Interviewer: The target is CyaY, an iron-sulfur cluster assembly protein from Gammaproteobacteria. The site is one face of its beta sheet and the adjoining loops.

Target sequence: MTDSEYAQLADNTLFAIEEAVENCSVDIDYENNGGILTLTFANMSKIVINRQPPVQQLWVASKLGGFHFNYVAGQWVSDDKQATELFTVLSQLCSAQACEPVTLTSP

Starting nanobody, numbered sequentially along its chain: QVQLAESGGGLVQPGGSLRLSCSASGGLDGIQLVGWYRQAPGKQRELVASIILSVGDMTNYADSVKGRFTISRDNVEKRVYLEMNNLKPEDTAVYYCNALYDNTYYWGQGTQVTVSS

Backbone model:
């Protein structure tokens, strides 16, 4: 994947996360600053999703752990043993930090 | 423009420790994100650890170093450190500091870490 293709893909993915957060039933604040997307929950905990262009990944940081995603066959998939899709991981983290069920769906 | 400089690399025995340091011209003000990358001969570059300075110094680690490496910032010395403990031969690589400033990523020149008997 070229640097330009990665940049477009990563930015589109961050935008899709923002839309998913806006459309879910839970009040989650978000701010995107320079490709660093921060989700803030009512308990003031955060989830941060950021680009990592040198390795063409997306990285997710939270109090519950860190996750790192490669783009494989049209999906962002974690590079750990679970090989879990990005929105599934984000839904699990958001549910834990919001203390109620949250489902984020890719458009 | 930001110029980055790494230091603290060297030769160490397995199980040993090293602390890498990254400094930036003009200090850390305005730097949003610092990452430590490494590249061994014949291998692809990998991101080892990151610290998001603009979001409360939130850290993230590759699975291969989790629990052994710690990334941190020192506001007094205006440096970012990578403390590497329980080093293994597979940690042998050139380590690079990378910083996001004003929507541009800047690289240091790298520091060699060699873990060998």
């Amino acid at each position: 994947m070229t640097d330009s293709e990665y940049a477009q893909l990563a930015d589109n993915t961050l935008f899709a996360i923002e839309e998913a957060v806006e459309n879910c039933s839970v009040d989650i604040d978000y701010e995107n600053n320079g490709g660093i997307l921060t989700l803030t929950f009512a308990n003031m905990s955060k989830i941060v999703i950021n680009r990592q262009p040198p390795v063409q990944q997306l990285w997710v940081a939270s109090k519950l752990g860190g996750f790192h995603f490669n783009y494989v066959a049209g999906q962002w998939v974690s590079d750990d043993k679970q090989a879990t899709e990005l929105f599934t991981v984000l839904s699990q983290l958001c549910s834990a930090q919001a203390c109620e069920p949250v489902t984020l769906t890719s458009p | 423009q930001v110029q980055l400089a790494e230091s603290g690399g060297g030769l160490v025995q397995p199980g040993g420790s090293l602390r890498l340091s990254c400094s930036a011209s003009g200090g850390l003000d305005g730097i949003q994100l610092v990452g430590w990358y490494r590249q061994a001969p014949g291998k692809q570059r990998e991101l080892v650890a990151s610290i998001i300075l603009s979001v409360g110094d939130m850290t993230n680690y590759a699975d291969s170093v989790k629990g052994r490496f710690t990334i941190s910032r020192d506001n007094v010395e205006k440096r970012v450190y990578l403390e590497m403990n329980n080093l293994k031969p597979e940690d042998t690589a050139v380590y690079y500091c990378n910083a996001l400033y004003d929507n541009t990523y800047y690289w240091g020149q790298g520091t060699q870490v060699t873990v060998s008997s």

Designer: All structures and binding changes here come from computational prediction, not laboratory measurement.

Interviewer: Round one mutates the binder with L33D and I52L. Leu33 grazes target Ile36, Asn50 and Gln52, while Ile52 rests against target Ile36 and Val48. Is the variant a stronger binder than our starting baseline?

Designer: No, it is predicted to be far weaker. No reliable pose emerges, so contacts cannot show which mutation is responsible.

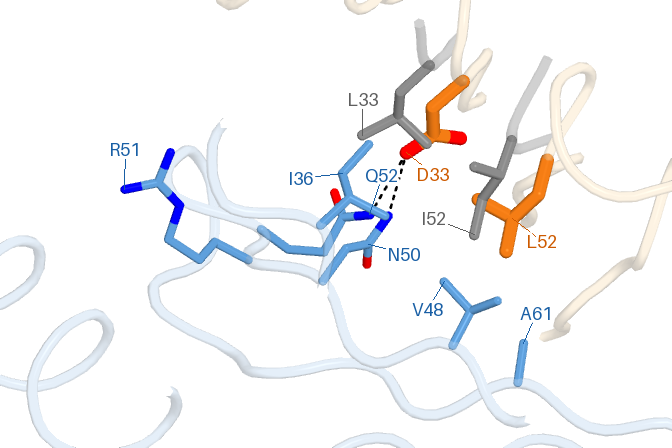
I52L and L33D near target Ile36, Val48 and Asn50, with old side chains gray, new ones orange and target residues blue. Each close-up shows one of several predicted models, with close polar atoms joined by dashes; the text follows the consensus of the predictions, so the two can differ.

Interviewer: Round two is L100I, in CDR3, where Leu100 lies against target Ile36. What does that do to binding?

Designer: Predicted binding becomes much weaker. Ile100 keeps no steady contact, perhaps because branching nearer the backbone changes its reach. Binder Leu33 and Asn103 gain contacts, but Met58 loses target Ser62.

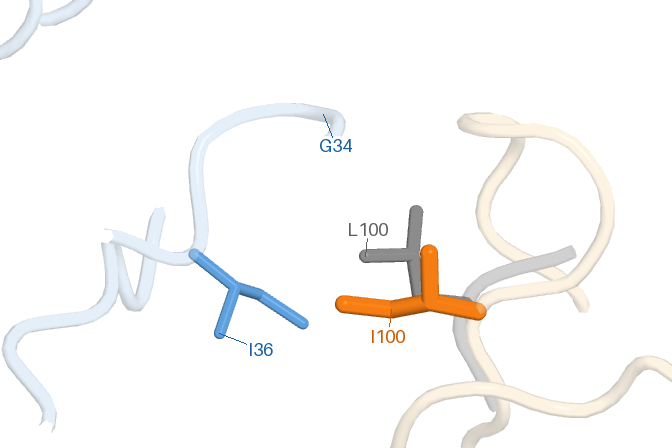
L100I beside target Gly34 and Ile36.

Interviewer: Round three pairs Q32R with M58I. Gln32 in CDR1 brushes target Asn33 and Ile36, and Met58 in CDR2 covers target Val48, Ala61 and Ser62. Is this likely to hurt?

Designer: Yes, badly, in the prediction. Arg32 hydrogen-bonds to the backbone of target Asn33, but Ile58 hardly reaches target Val48 and Ala61, and binder Val55 loses Val48. The lost packing may outweigh the new bond.

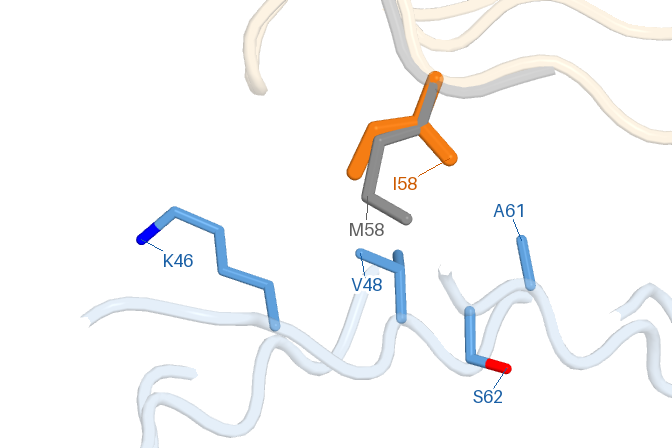
M58I beside target Val48, Ala61 and Ser62.

Interviewer: Round four combines L33I, I52V and L100Y. Leu33 only skims the target, Ile52 meets target Ile36 and Val48, and Leu100 also meets Ile36. Is the combination neutral?

Designer: No, it is predicted to be beneficial, and becomes the baseline. Ile33 packs against target Ile36 and Asn50, Val52 keeps Val48, and binder Gln32 settles against Ile36. Tyr100 contacts target Gly34 and Ile36 and hydrogen-bonds to the Gly34 backbone and target Arg51. A ring with a hydroxyl plausibly suits this partly polar edge, though no single mutation can take the credit.

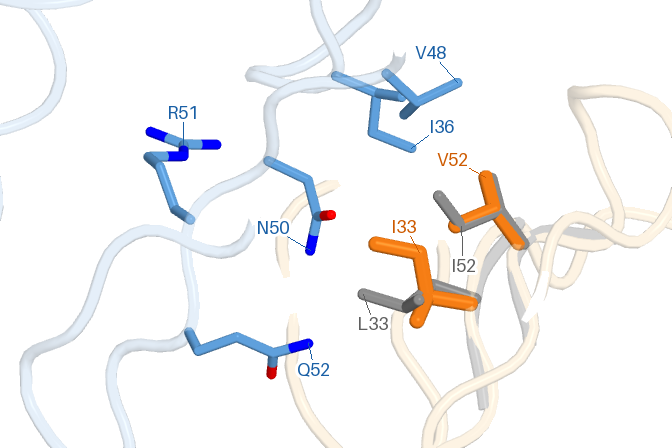
I52V and L33I near target Ile36, Val48 and Asn50.

Interviewer: Round five brings T59Y, N103F and Y105V. Thr59 grazes target Ala61, Asn103 grazes target Gly34, and Tyr105 leans on target Pro53. Up, down or flat?

Designer: Predicted binding is sharply down, with no dependable pose. Losing the ring against proline could matter, but so could either added aromatic.

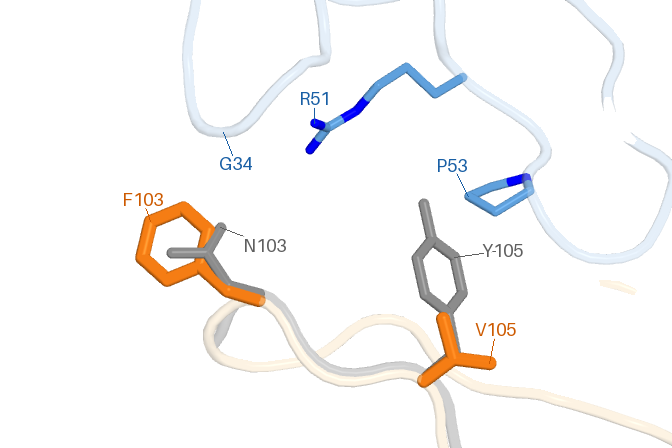
N103F and Y105V, laid onto the earlier design's pose, near target Gly34, Arg51 and Pro53.

Interviewer: Round six is S54D with T59V. Ser54 lightly touches target Ile36, as Thr59 does target Ala61. Is this stronger than the baseline?

Designer: No, it is modelled as weaker. Asp54 skims target Asn33 and Ile36, Val59 stays marginal, and binder Val55 gains target Lys46. These contacts don't explain the decline.

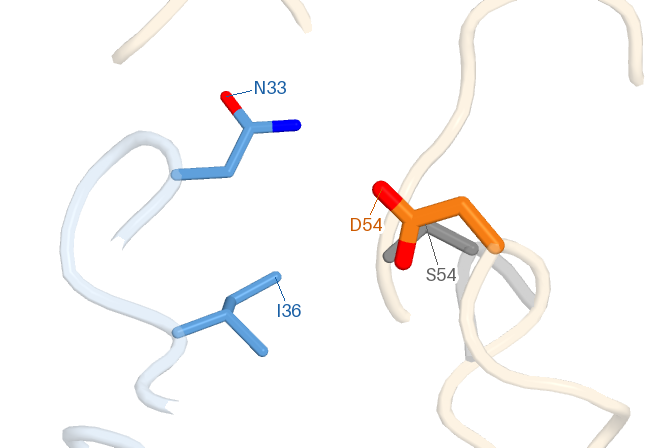
S54D beside target Asn33 and Ile36.

Interviewer: Round seven has I33V, V52Y and V55L. Ile33 sits against target Ile36 and Asn50, and both binder valines meet target Val48. What is the consequence?

Designer: Computed binding becomes far weaker, and the binder's placement is uncertain. Tyrosine may be too large at position 52, although its effect isn't isolated.

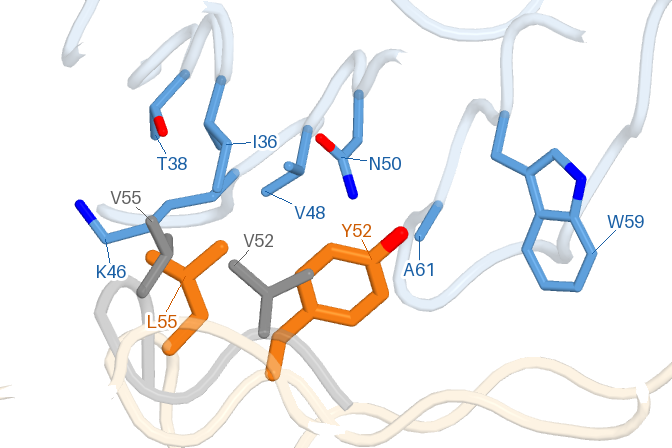
V52Y and V55L near target Ile36, Thr38 and Val48.

Interviewer: Round eight reverts position 33 with I33L and adds M58F. Ile33 contacts target Ile36 and Asn50, and Met58 contacts target Val48, Ala61 and Ser62. Is that likely to harm the interaction?

Designer: No, it is expected to help, and both mutations carry forward. Leu33 makes only glancing contact, while Phe58 keeps methionine's partners and adds target Lys46. The ring probably covers this patch more fully, though the reversion may contribute.

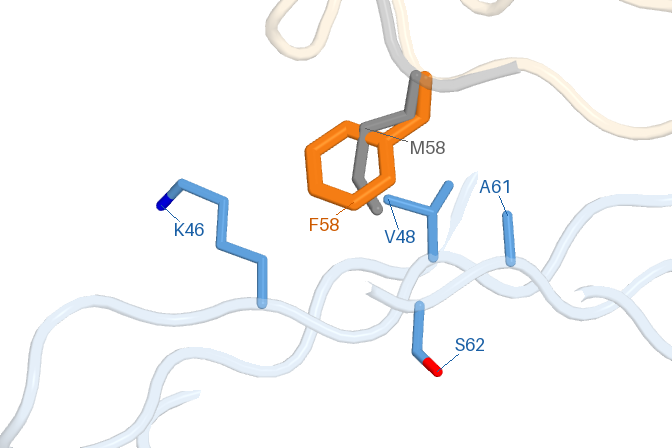
M58F beside target Lys46, Val48, Ala61 and Ser62.

Interviewer: Round nine is V55M with Y105P. Binder Val55 now rests on target Thr38 and Val48, and Tyr105 on target Pro53. Is this neutral?

Designer: No, it is predicted to be very detrimental, leaving no trustworthy pose. Proline removes the aromatic ring and might distort CDR3, while methionine could also fit poorly.

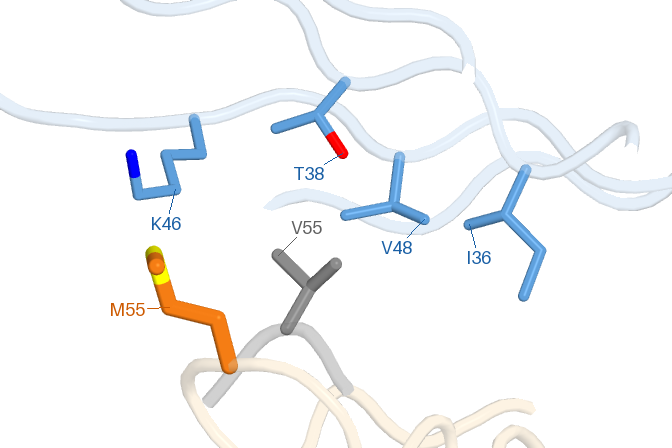
V55M, laid onto the earlier design's pose, near target Thr38, Lys46 and Val48.

Interviewer: Round ten makes S50F and F58H. Ser50 lies against target Trp59, and Phe58 spans target Lys46, Val48, Ala61 and Ser62. Up, down or flat?

Designer: Far down, by prediction, without a credible pose. Phenylalanine may crowd position 50, and histidine may be too polar for the patch around target Val48.

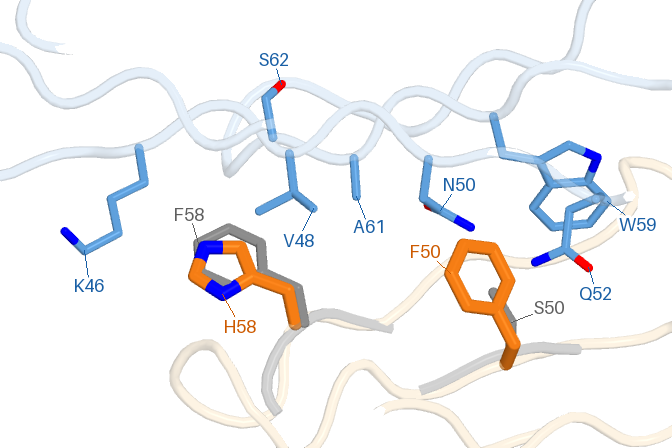
F58H and S50F near target Val48, Trp59 and Ala61.

Interviewer: Round eleven is L33Y alone. Leu33 brushes target Ile36, Asn50, Arg51 and Gln52. Does tyrosine make a stronger binder?

Designer: No, a much weaker one is predicted, with no convincing placement. Although leucine's contacts are light, its space may be too tight for a ring.

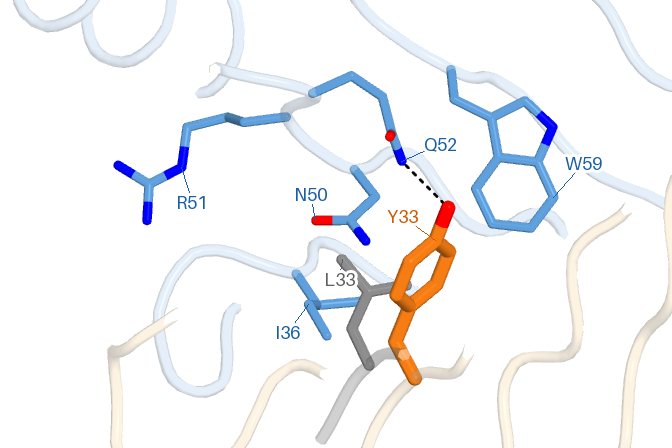
L33Y among target Ile36, Asn50, Arg51 and Gln52.

Interviewer: Round twelve is V55W, replacing the binder valine against target Thr38 and Val48. What happens to binding?

Designer: It becomes far weaker in the model. Trp55 loses both contacts and merely grazes target Lys46, suggesting that it cannot fit where valine sits.

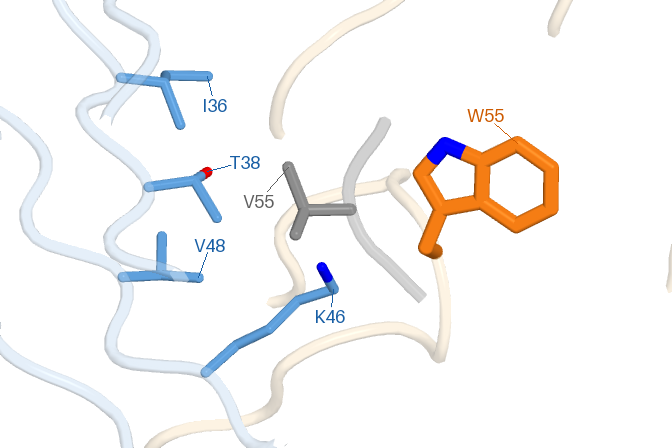
V55W near target Thr38, Lys46 and Val48.

Interviewer: Round thirteen joins L33V and Y105H. Leu33 skims the area around target Asn50, and Tyr105 meets target Pro53. Is this likely to hurt?

Designer: Yes, predicted binding suffers greatly. The binder adopts a different pose, with Val33 against target Val72 and Val77 and His105 just reaching Val72. The pair may remove support for the original orientation.

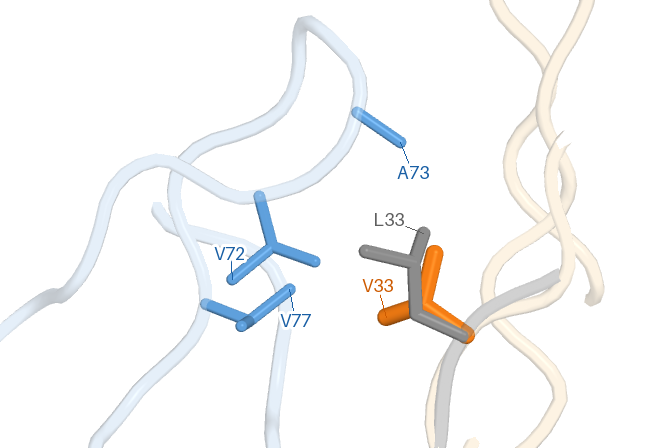
L33V, with the old binder laid onto the new pose, near target Val72, Ala73 and Val77.

Interviewer: Round fourteen is S50D, at the CDR2 serine lying against target Trp59. Is it neutral?

Designer: No, it is computed to be beneficial, and joins the baseline. Asp50 keeps that contact and hydrogen-bonds to target Asn50 and Gln52. Their amides can donate to a carboxylate, which likely explains the gain.

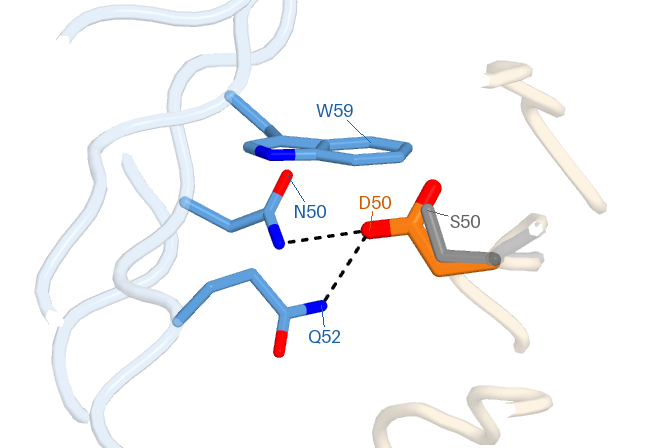
S50D beside target Asn50, Gln52 and Trp59.

Interviewer: Round fifteen is Y100R. Tyr100 rests on target Gly34, hydrogen-bonding to its backbone and to target Arg51. Up, down or flat?

Designer: Predicted binding is down. Arg100 keeps the backbone bond, but trades the bond to Arg51 for a probably repulsive pairing of positive charges. Binder Gln32 also loses its hydrogen bond to the backbone of target Asn33.

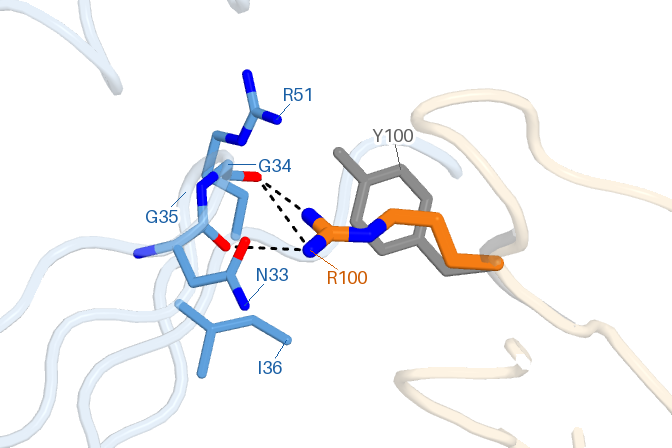
Y100R near target Asn33, Gly34 and Arg51.

Interviewer: Round sixteen combines Q32N, D50S and F58P. Gln32 bonds to target Asn33 and touches Ile36, Asp50 bonds to target Asn50 and Gln52, and Phe58 covers target Lys46, Val48 and Ala61. Is this stronger than the baseline?

Designer: No, it is predicted to be far weaker. Asn32 and Ser50 lack those bonds, Pro58 retains only Val48, and binder Val52 and Val55 both lose packing. The losses probably add up.

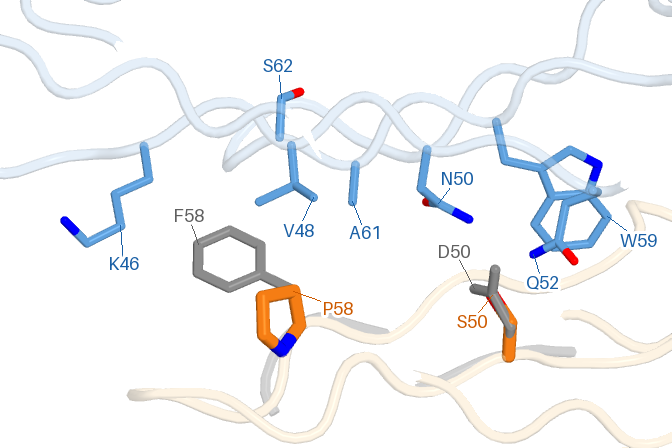
F58P and D50S near target Val48, Asn50, Gln52 and Trp59.

Interviewer: Round seventeen is V52L. Val52 currently contacts target Ile36 and Val48. What is the effect?

Designer: Modelled binding becomes much weaker. Leu52 keeps both and adds target Asn50, but binder Val55 loses target Thr38 and binder Asn60 loses target Ala61. The longer side chain may nudge its neighbors off the sheet.

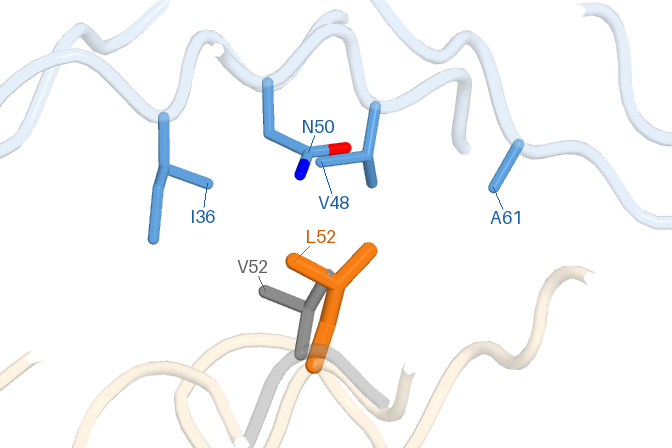
V52L among target Ile36, Val48, Asn50 and Ala61.

Interviewer: Round eighteen has Q32N, L33Q and Y100T. Gln32 bonds to target Asn33, Leu33 makes glancing contacts, and Tyr100 bonds to target Gly34 and Arg51. Is harm likely?

Designer: Yes, a large loss is predicted. Gln33 hydrogen-bonds to target Asn50 and Gln52, but Asn32 and Thr100 scarcely touch the target. The shorter side chains seem to surrender more than glutamine adds.

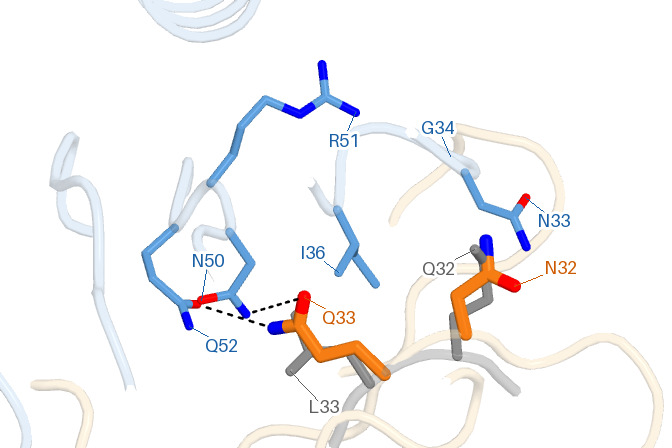
L33Q and Q32N near target Asn33, Ile36, Asn50 and Gln52.

Interviewer: Round nineteen makes L33Q, F58E and Y105Q. Leu33 skims the sheet, Phe58 covers target Lys46, Val48 and Ala61, and Tyr105 meets target Pro53. Is this neutral?

Designer: No, it is predicted to be highly detrimental, with no reliable pose. Replacing both rings with polar side chains plausibly costs packing, but the effects can't be separated.

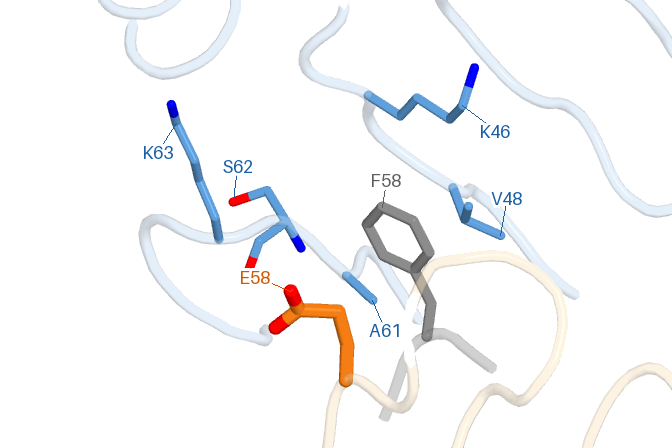
F58E near target Lys46, Val48 and Ala61.

Interviewer: Which design comes out best overall?

Designer: The one from round fourteen, carrying S50D, I52V, M58F and L100Y. It is predicted to bind far better than the start, with a confidently modelled interface.

Final sequence: QVQLAESGGGLVQPGGSLRLSCSASGGLDGIQLVGWYRQAPGKQRELVADIVLSVGDFTNYADSVKGRFTISRDNVEKRVYLEMNNLKPEDTAVYYCNAYYDNTYYWGQGTQVTVSS

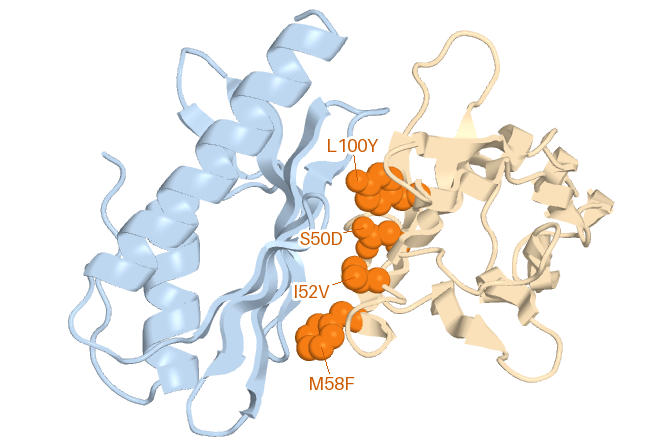
The whole final complex, with the target pale blue, the binder pale orange and side chains that differ from the start as orange spheres.

Interviewer: What does this target want from a binder?

Designer: The predictions favor closely fitted nonpolar cover around target Ile36, Val48 and Ala61, supplied by compact valines at binder positions 52 and 55 and phenylalanine at 58. They also favor hydrogen bonds beside that patch: binder Asp50 to target Asn50 and Gln52, binder Tyr100 to target Gly34 and Arg51, and binder Gln32 to the backbone of target Asn33.

Binder Tyr105 rests on target Pro53 and seems worth keeping, though it is never changed alone. The unmutated framework contributes too: Tyr37, Leu47 and Trp107 meet the target stretch from Gln52 to Val55, while binder Asn60 and Tyr61 hydrogen-bond to target His68.

On the binder, the predictions argue against bulky rings at 33 and 55, leucine at 52, and isoleucine or arginine at 100. Smaller or polar residues at 58 also fare poorly, though always alongside other mutations. A new contact appears to help most when the surrounding ones survive.